# A nanobody against ribosomal protein bL21

The target was large ribosomal subunit protein bL21 from an Omnitrophica bacterium.

Target sequence: MYVIVQSGARQYKATKGDLIDVDRLDKEVGKTVKLDKVLLSCSGKKVEIGEPFIKKAFVTCEVVSHLRGPKTVFFMYKRRKSCKTKVGSRRDFTKLKVKDITIE

Starting nanobody, numbered sequentially along the chain: EVQLQASGGGFVQPGGSLRLSCAASGSISGIYVMGWFRQAPGKEREFVSAILLEDPSISYYADSVKGRFTISRDNSKNTVYLQMNSLRAEDTATYYCAPPGAYYDPRYYDYWGQGTQVTVSS

This is the structural model for those sequences.
């Protein structure tokens, strides 16, 4: 059984026991997070699809850690002296342990 | 990083047909379900249809378009389509393709693109 769950603007395929890296959440390490934007569930031959979210469906996760992703460096066409500061960005992630998937 | 380009809109008479395309450029990682949405002048954006990209036989339609619209995907072109048949004046709107949850969050506006205008003239 797996679900497609949304966190932020991204979707994740989640199965009980998985570790997923979602966009940073404002939750402390060790705390429980409920992801309730479940778009789809697939259990054996049964598929349930939300409109766009399945009501009364959620993924229970534990916050394992917060991570900072690699720096994405973007050089503009004026990157010589006029682009003296590299345009850099990093995506912050929260690593979640999928503890349970509930679909009522 | 992903850019979604909706196209294929135009003017059509009631009862006519149009086929919209949603081309994705860049990485589509993090997108499993793709959707079509529309917004008529003075109205809220509304959900039209959704498809699971890994298994396009899994699709869903709003009641207002069931039986008239068909969502599909072409793996070879990384493109999602919306075939719109039996068009009515109330289908007039700007149509957008986006992952369903991004529809409600302006922080992810770059998924929305400019949309494509469909006008059903009676």

Every structure and every effect on binding here was computed, not measured.

## The rim of the interface

We began in the binder's CDR3, with tyrosine 108 to leucine, and predicted affinity was about the same. The tyrosine had rested against target Gly8 and Ala9, while leucine reached only Ala9. The ring's contact with Gly8 apparently counted for little, and we kept the starting design.

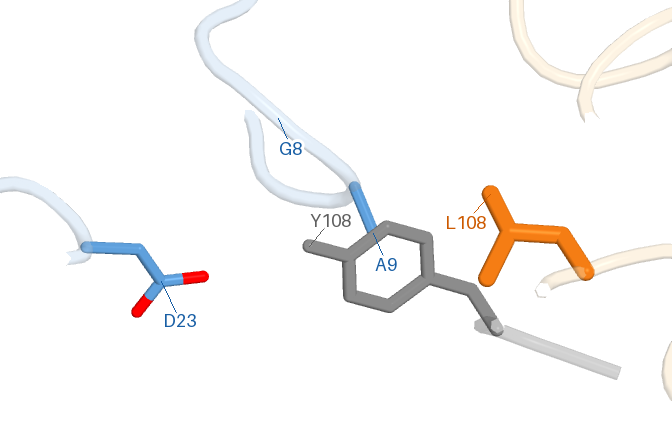
Tyrosine 108 to leucine near target Gly8, Ala9 and Asp23, with the old side chain gray, the new one orange and target residues blue. The close-ups each come from a single predicted structure, whose polar contacts are dashed; the text counts only contacts that most of the models share.

In CDR1, isoleucine 28 to threonine also left predicted binding essentially unchanged. Neither side chain made lasting contact with the target, so the new hydroxyl had no evident partner there. Ile28 stayed.

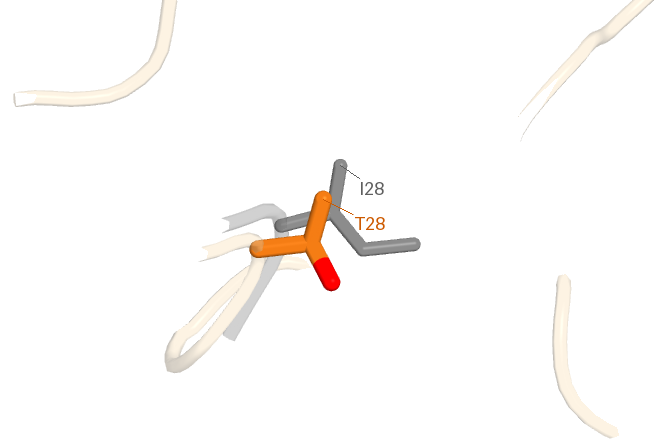
Isoleucine 28 to threonine, with no target residue close enough to draw.

Back in CDR3, tyrosine 111 to isoleucine was expected neither to help nor to hurt. The tyrosine had leaned on target Ala9, and isoleucine let go of it. Binder Tyr108 lost touch with target Gly8 as well. This loop of the target seemed to contribute little, and the replacement was not kept.

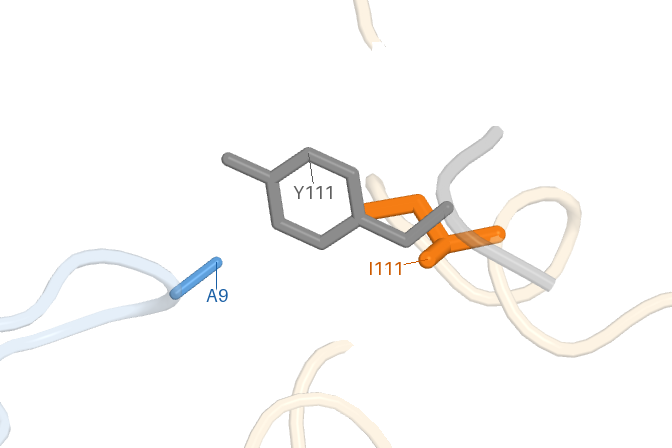
Tyrosine 111 to isoleucine beside target Ala9.

## CDR1 and the strand around target Gln11

Tyrosine 32 to phenylalanine made no real difference to predicted affinity. Both rings lay against target Ile4, Gln11, Tyr12 and Lys13, and both residues hydrogen-bonded to Gln11 through their backbone. The hydroxyl therefore looked dispensable, though with nothing gained we retained Tyr32.

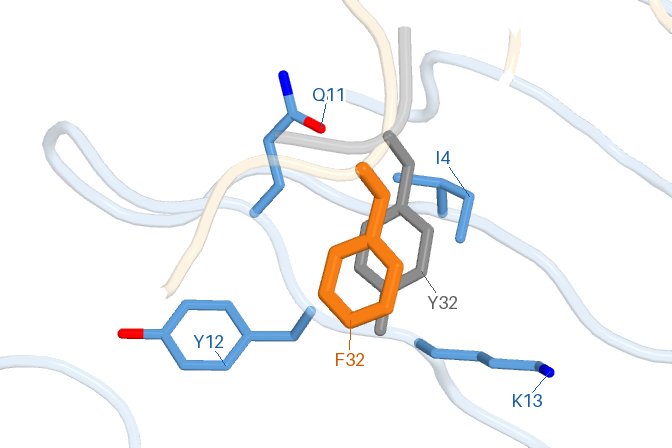
Tyrosine 32 to phenylalanine among target Ile4, Gln11, Tyr12 and Lys13.

Next door, valine 33 to isoleucine was predicted to improve binding. Valine had touched target Ile4 and Leu39, with a backbone hydrogen bond to Gln11. Isoleucine preserved all of that and also reached Leu40, although binder Pro100 lost its contact with Leu39. The extra carbon probably filled this hydrophobic patch more completely. The Ile33 variant became the best design so far.

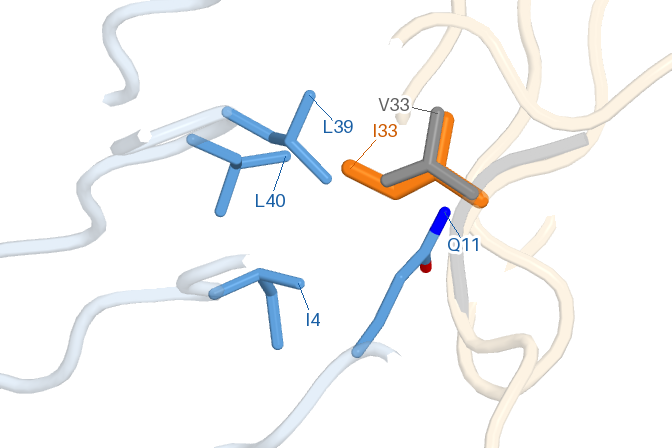
Valine 33 to isoleucine with target Ile4, Gln11, Leu39 and Leu40.

On that background, isoleucine 28 to glycine left predicted affinity about where it was. Position 28 again had no stable contact with the target. Elsewhere, binder Ser29 lost a backbone hydrogen bond to target Arg10, and binder Tyr60 moved off target Glu51, at no apparent cost. We stayed with isoleucine.

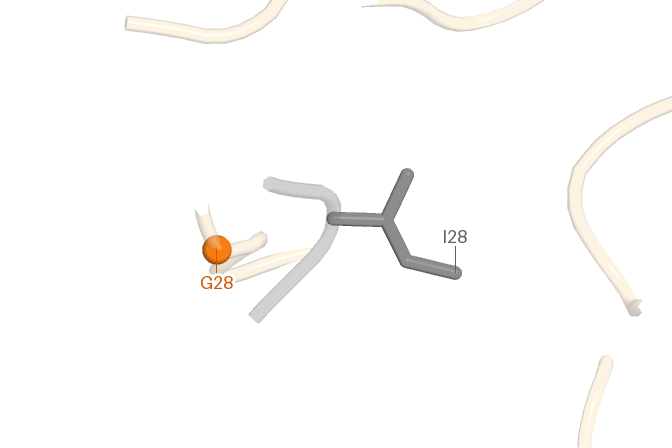
Isoleucine 28 to glycine, with the old binder laid onto the new pose and no target residue near enough to draw.

With glycine 30 to asparagine, also in CDR1, predicted binding was weaker. Both residues formed a backbone-to-backbone hydrogen bond with target Gln11, but the neighbouring bond from binder Ser29 to target Arg10 disappeared. That bond had gone harmlessly in the previous trial, so it was an unconvincing explanation. Perhaps the loop needed a backbone shape that glycine adopts more easily. Gly30 remained.

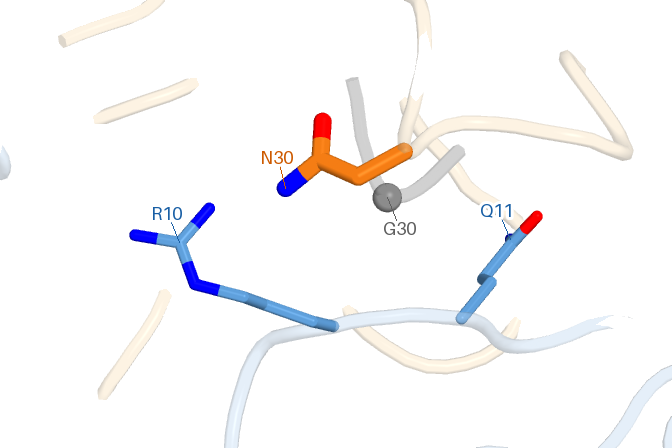
Glycine 30 to asparagine beside target Arg10 and Gln11.

Out at the rim, tyrosine 108 to isoleucine had no appreciable effect on predicted binding. In the best design so far, the tyrosine touched only target Ala9, and isoleucine did the same. A smaller hydrophobic side chain seemed enough for so modest a contact, but offered no reason to switch.

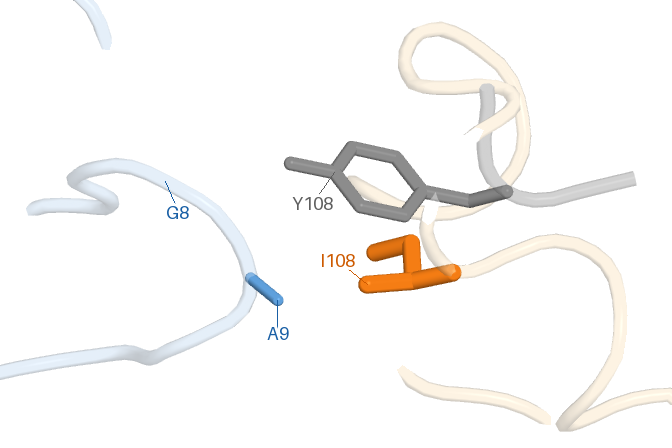
Tyrosine 108 to isoleucine near target Gly8 and Ala9.

Isoleucine 33 to proline was expected to hurt badly. Isoleucine had fitted against target Ile4, Leu39 and Leu40 while its backbone bonded to Gln11. With proline, the complex could not be modelled reliably, so we had no new contacts to read. Proline lacks a backbone NH and restricts the chain, either of which could have disturbed the fit against Gln11. We kept Ile33.

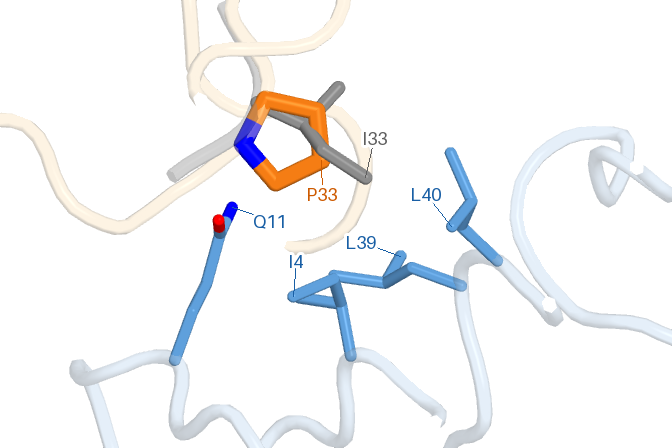
Isoleucine 33 to proline, with the variant laid onto the earlier design's pose, near target Ile4, Gln11, Leu39 and Leu40.

## CDR2, CDR1 and the hydrophobic face

In CDR2, leucine 52 to proline gave a much lower predicted affinity. Yet proline touched target Leu40, just as leucine had. Binder Tyr60 traded target Glu51 for Val47, and binder Ser29 lost its bond to target Arg10. These shifts hardly explained so large a drop, and I would suspect that proline strained the backbone of CDR2. The replacement was dropped.

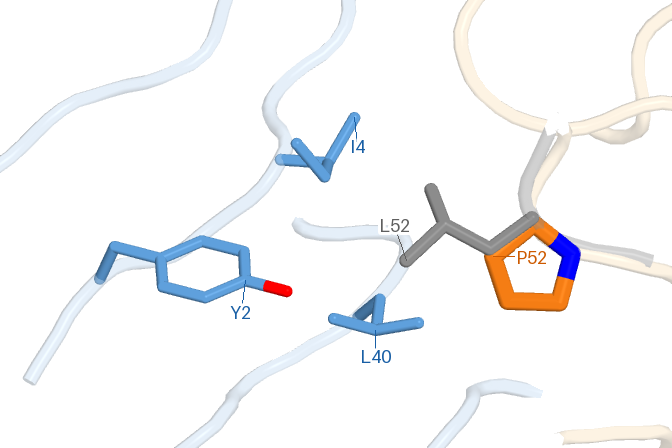
Leucine 52 to proline near target Tyr2, Ile4 and Leu40.

Serine 29 to aspartate, in CDR1, was predicted to be neutral for binding. You might have expected a negative charge to pair with target Arg10, but no salt bridge appeared. Aspartate simply made the same backbone hydrogen bond to Arg10 as serine, an interaction that needs no particular side chain. Ser29 stayed.

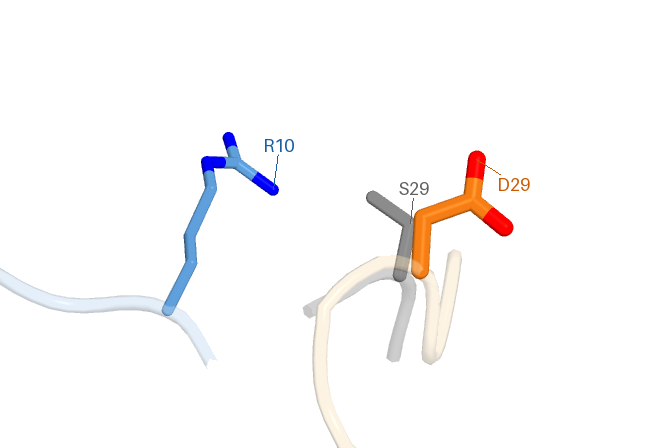
Serine 29 to aspartate beside target Arg10.

Isoleucine 33 to phenylalanine was predicted to impair binding severely. In place of isoleucine's fit against target Ile4, Leu39 and Leu40, we got no trustworthy arrangement of the complex. Phenylalanine is hydrophobic too, but its broad, rigid ring was probably too large for a space that suited valine and isoleucine. It was not carried forward.

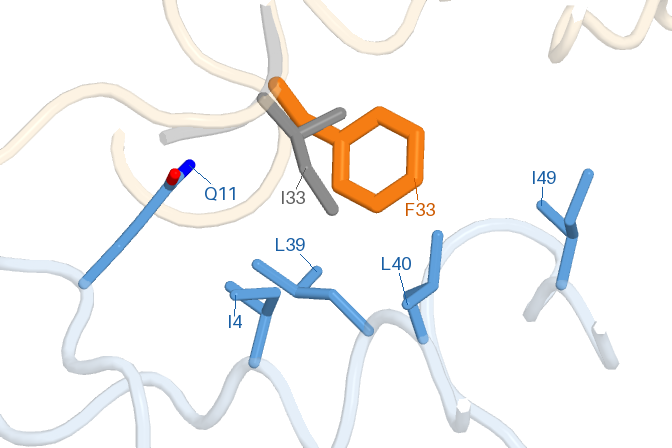
Isoleucine 33 to phenylalanine with target Ile4, Gln11, Leu39, Leu40 and Ile49.

For isoleucine 33 to threonine, predicted binding was far weaker, and again the model could not place the binder with confidence. Threonine has nearly the shape of the original valine, with a hydroxyl in place of a methyl. That suggested that the patch of target Ile4, Leu39 and Leu40 required a nonpolar partner as well as one of suitable size. Isoleucine remained.

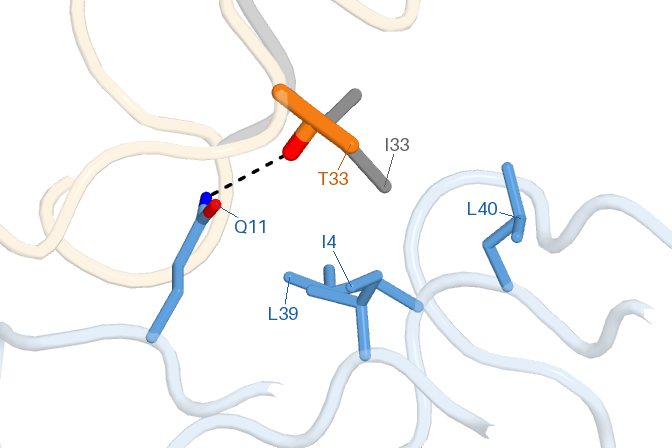
Isoleucine 33 to threonine with target Ile4, Gln11, Leu39 and Leu40.

Alanine 50 to leucine, in CDR2, was expected to help. Alanine had made no consistent contact with the target, whereas the longer leucine reached target Ile49. Binder Tyr60 lost its contact with target Glu51, but the new hydrophobic packing presumably outweighed that. The design carrying Ile33 and Leu50 was now the best design so far.

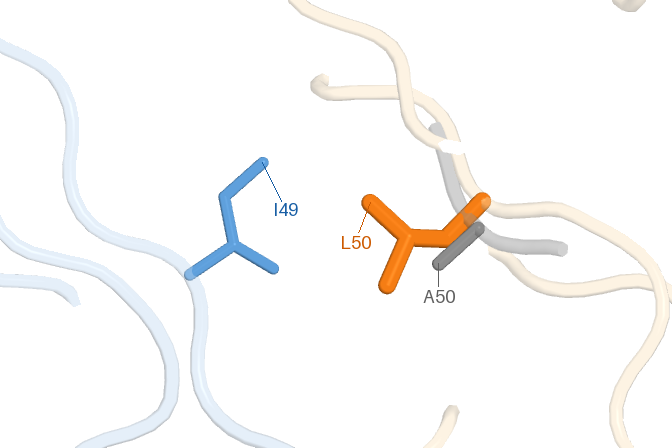
Alanine 50 to leucine beside target Ile49.

## CDR1 along target residues 10 to 13

Predicted affinity was lower with glycine 30 to serine. The backbone pairing with target Gln11 survived, and serine even added a hydrogen bond to target Arg10, so the contacts did not account for the decline. As with asparagine, a side chain may have made the loop's bound shape harder to adopt. We kept glycine.

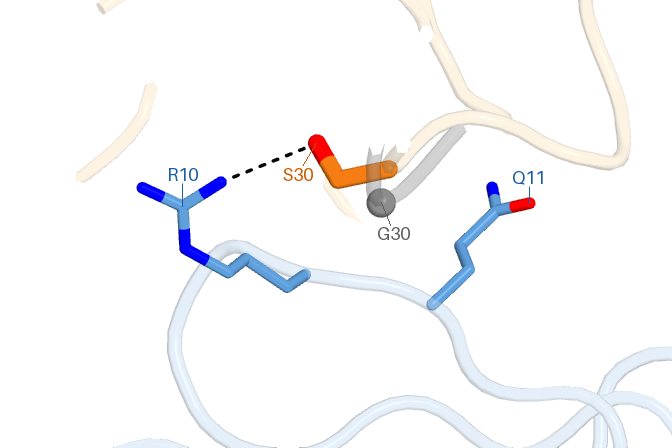
Glycine 30 to serine beside target Arg10 and Gln11.

Tyrosine 32 to valine was predicted to impair binding greatly. Valine held on to target Ile4 and Gln11, including the backbone hydrogen bond, but fell short of Tyr12 and Lys13, which the ring had covered. Since phenylalanine had been tolerated, the ring's broad surface was probably what mattered. Tyr32 stayed in place.

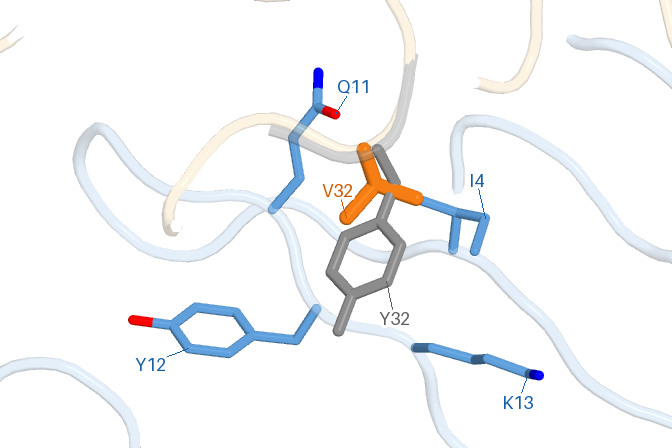
Tyrosine 32 to valine among target Ile4, Gln11, Tyr12 and Lys13.

Glycine 30 to asparagine came up again, now with Leu50 present, and was once more expected to hurt. This time asparagine kept glycine's backbone pairing with target Gln11, added a hydrogen bond to that residue's backbone and lay against target Arg10. Extra contacts had again failed to pay off, consistent with a need for glycine's conformational freedom. The replacement was set aside.

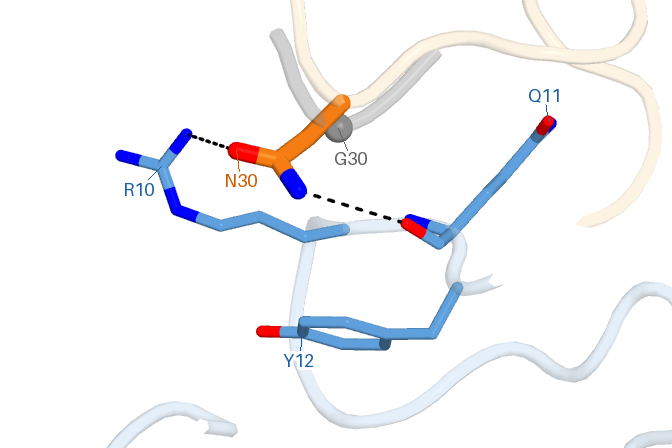
Glycine 30 to asparagine near target Arg10, Gln11 and Tyr12.

## CDR3 and the target's loops

With proline 100 to tyrosine, in CDR3, predicted binding was stronger. Proline had only grazed target Gln11, Leu39 and Pro52. Tyrosine settled against Pro52 and hydrogen-bonded to the backbone of target Gly50. Aromatic rings pack well on proline, and a loop's backbone offers polar partners, so tyrosine plausibly suited this spot on both counts. Tyr100 joined Ile33 and Leu50 in the best design so far.

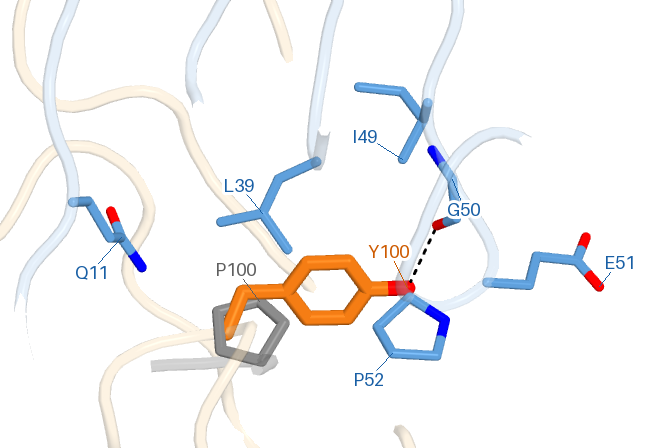
Proline 100 to tyrosine with target Gln11, Leu39, Ile49, Gly50, Glu51 and Pro52.

Tyrosine 108 to glutamate left predicted affinity much the same. In this background, the tyrosine had touched target Gly8 and Ala9 and hydrogen-bonded to the backbone of Ala9, while glutamate made no persistent contact. Binder Arg107 also no longer sat close to the like-charged target Lys37, which may have offset the loss. Or this position simply mattered little, as leucine and isoleucine had suggested. We retained Tyr108.

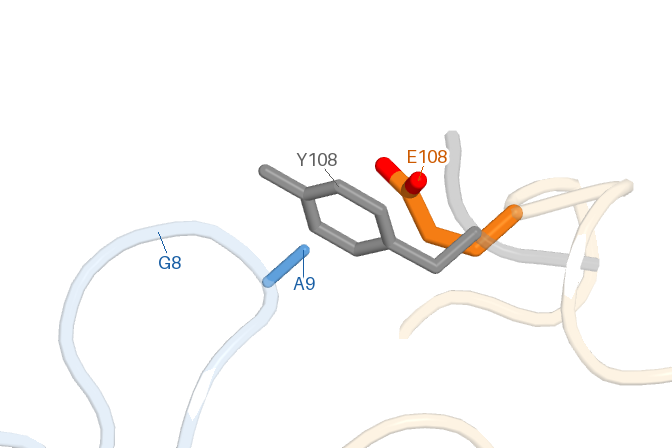
Tyrosine 108 to glutamate near target Gly8 and Ala9.

## The whole interface

The best design overall carried valine 33 to isoleucine, alanine 50 to leucine and proline 100 to tyrosine. Its predicted binding was far stronger than that of the starting nanobody, and its interface was modelled with confidence.

Final sequence: EVQLQASGGGFVQPGGSLRLSCAASGSISGIYIMGWFRQAPGKEREFVSLILLEDPSISYYADSVKGRFTISRDNSKNTVYLQMNSLRAEDTATYYCAPYGAYYDPRYYDYWGQGTQVTVSS

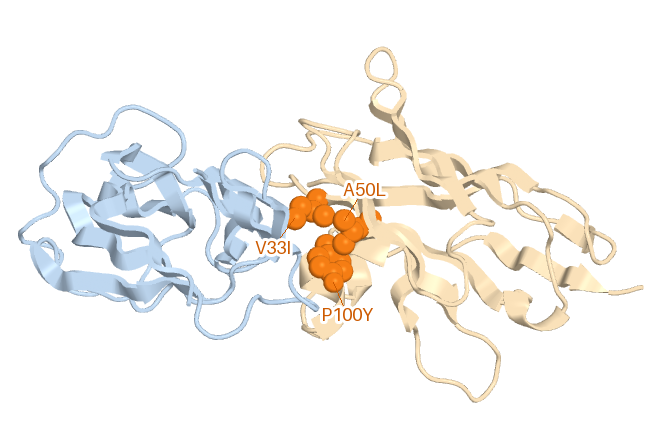
The whole final complex, with the target pale blue, the binder pale orange and the side chains that differ from the start as orange spheres.

So what did this target want? Along its strand from Arg10 to Lys13, the predictions favored backbone hydrogen bonds from CDR1, with glycine at binder position 30 and an aromatic ring at 32. On its hydrophobic face, they favored isoleucine at 33 against target Ile4, Leu39 and Leu40, leucine at 50 against target Ile49, and leucine retained at 52. At its Gly50 to Pro52 loop, they favored tyrosine at 100, able both to pack and to hydrogen-bond.

The final model also had binder Glu54 in a salt bridge with target Lys13, and binder Ile58, Tyr60 and Tyr104 against target Val47, Ile49 and Pro52 respectively, though no trial replaced them. Binder positions 28, 29, 108 and 111 tolerated everything tried. The predictions argued against serine or asparagine at 30, even when they added contacts, and most strongly against a short side chain like valine at 32, proline at 33 or 52, and a bulky or polar residue at 33.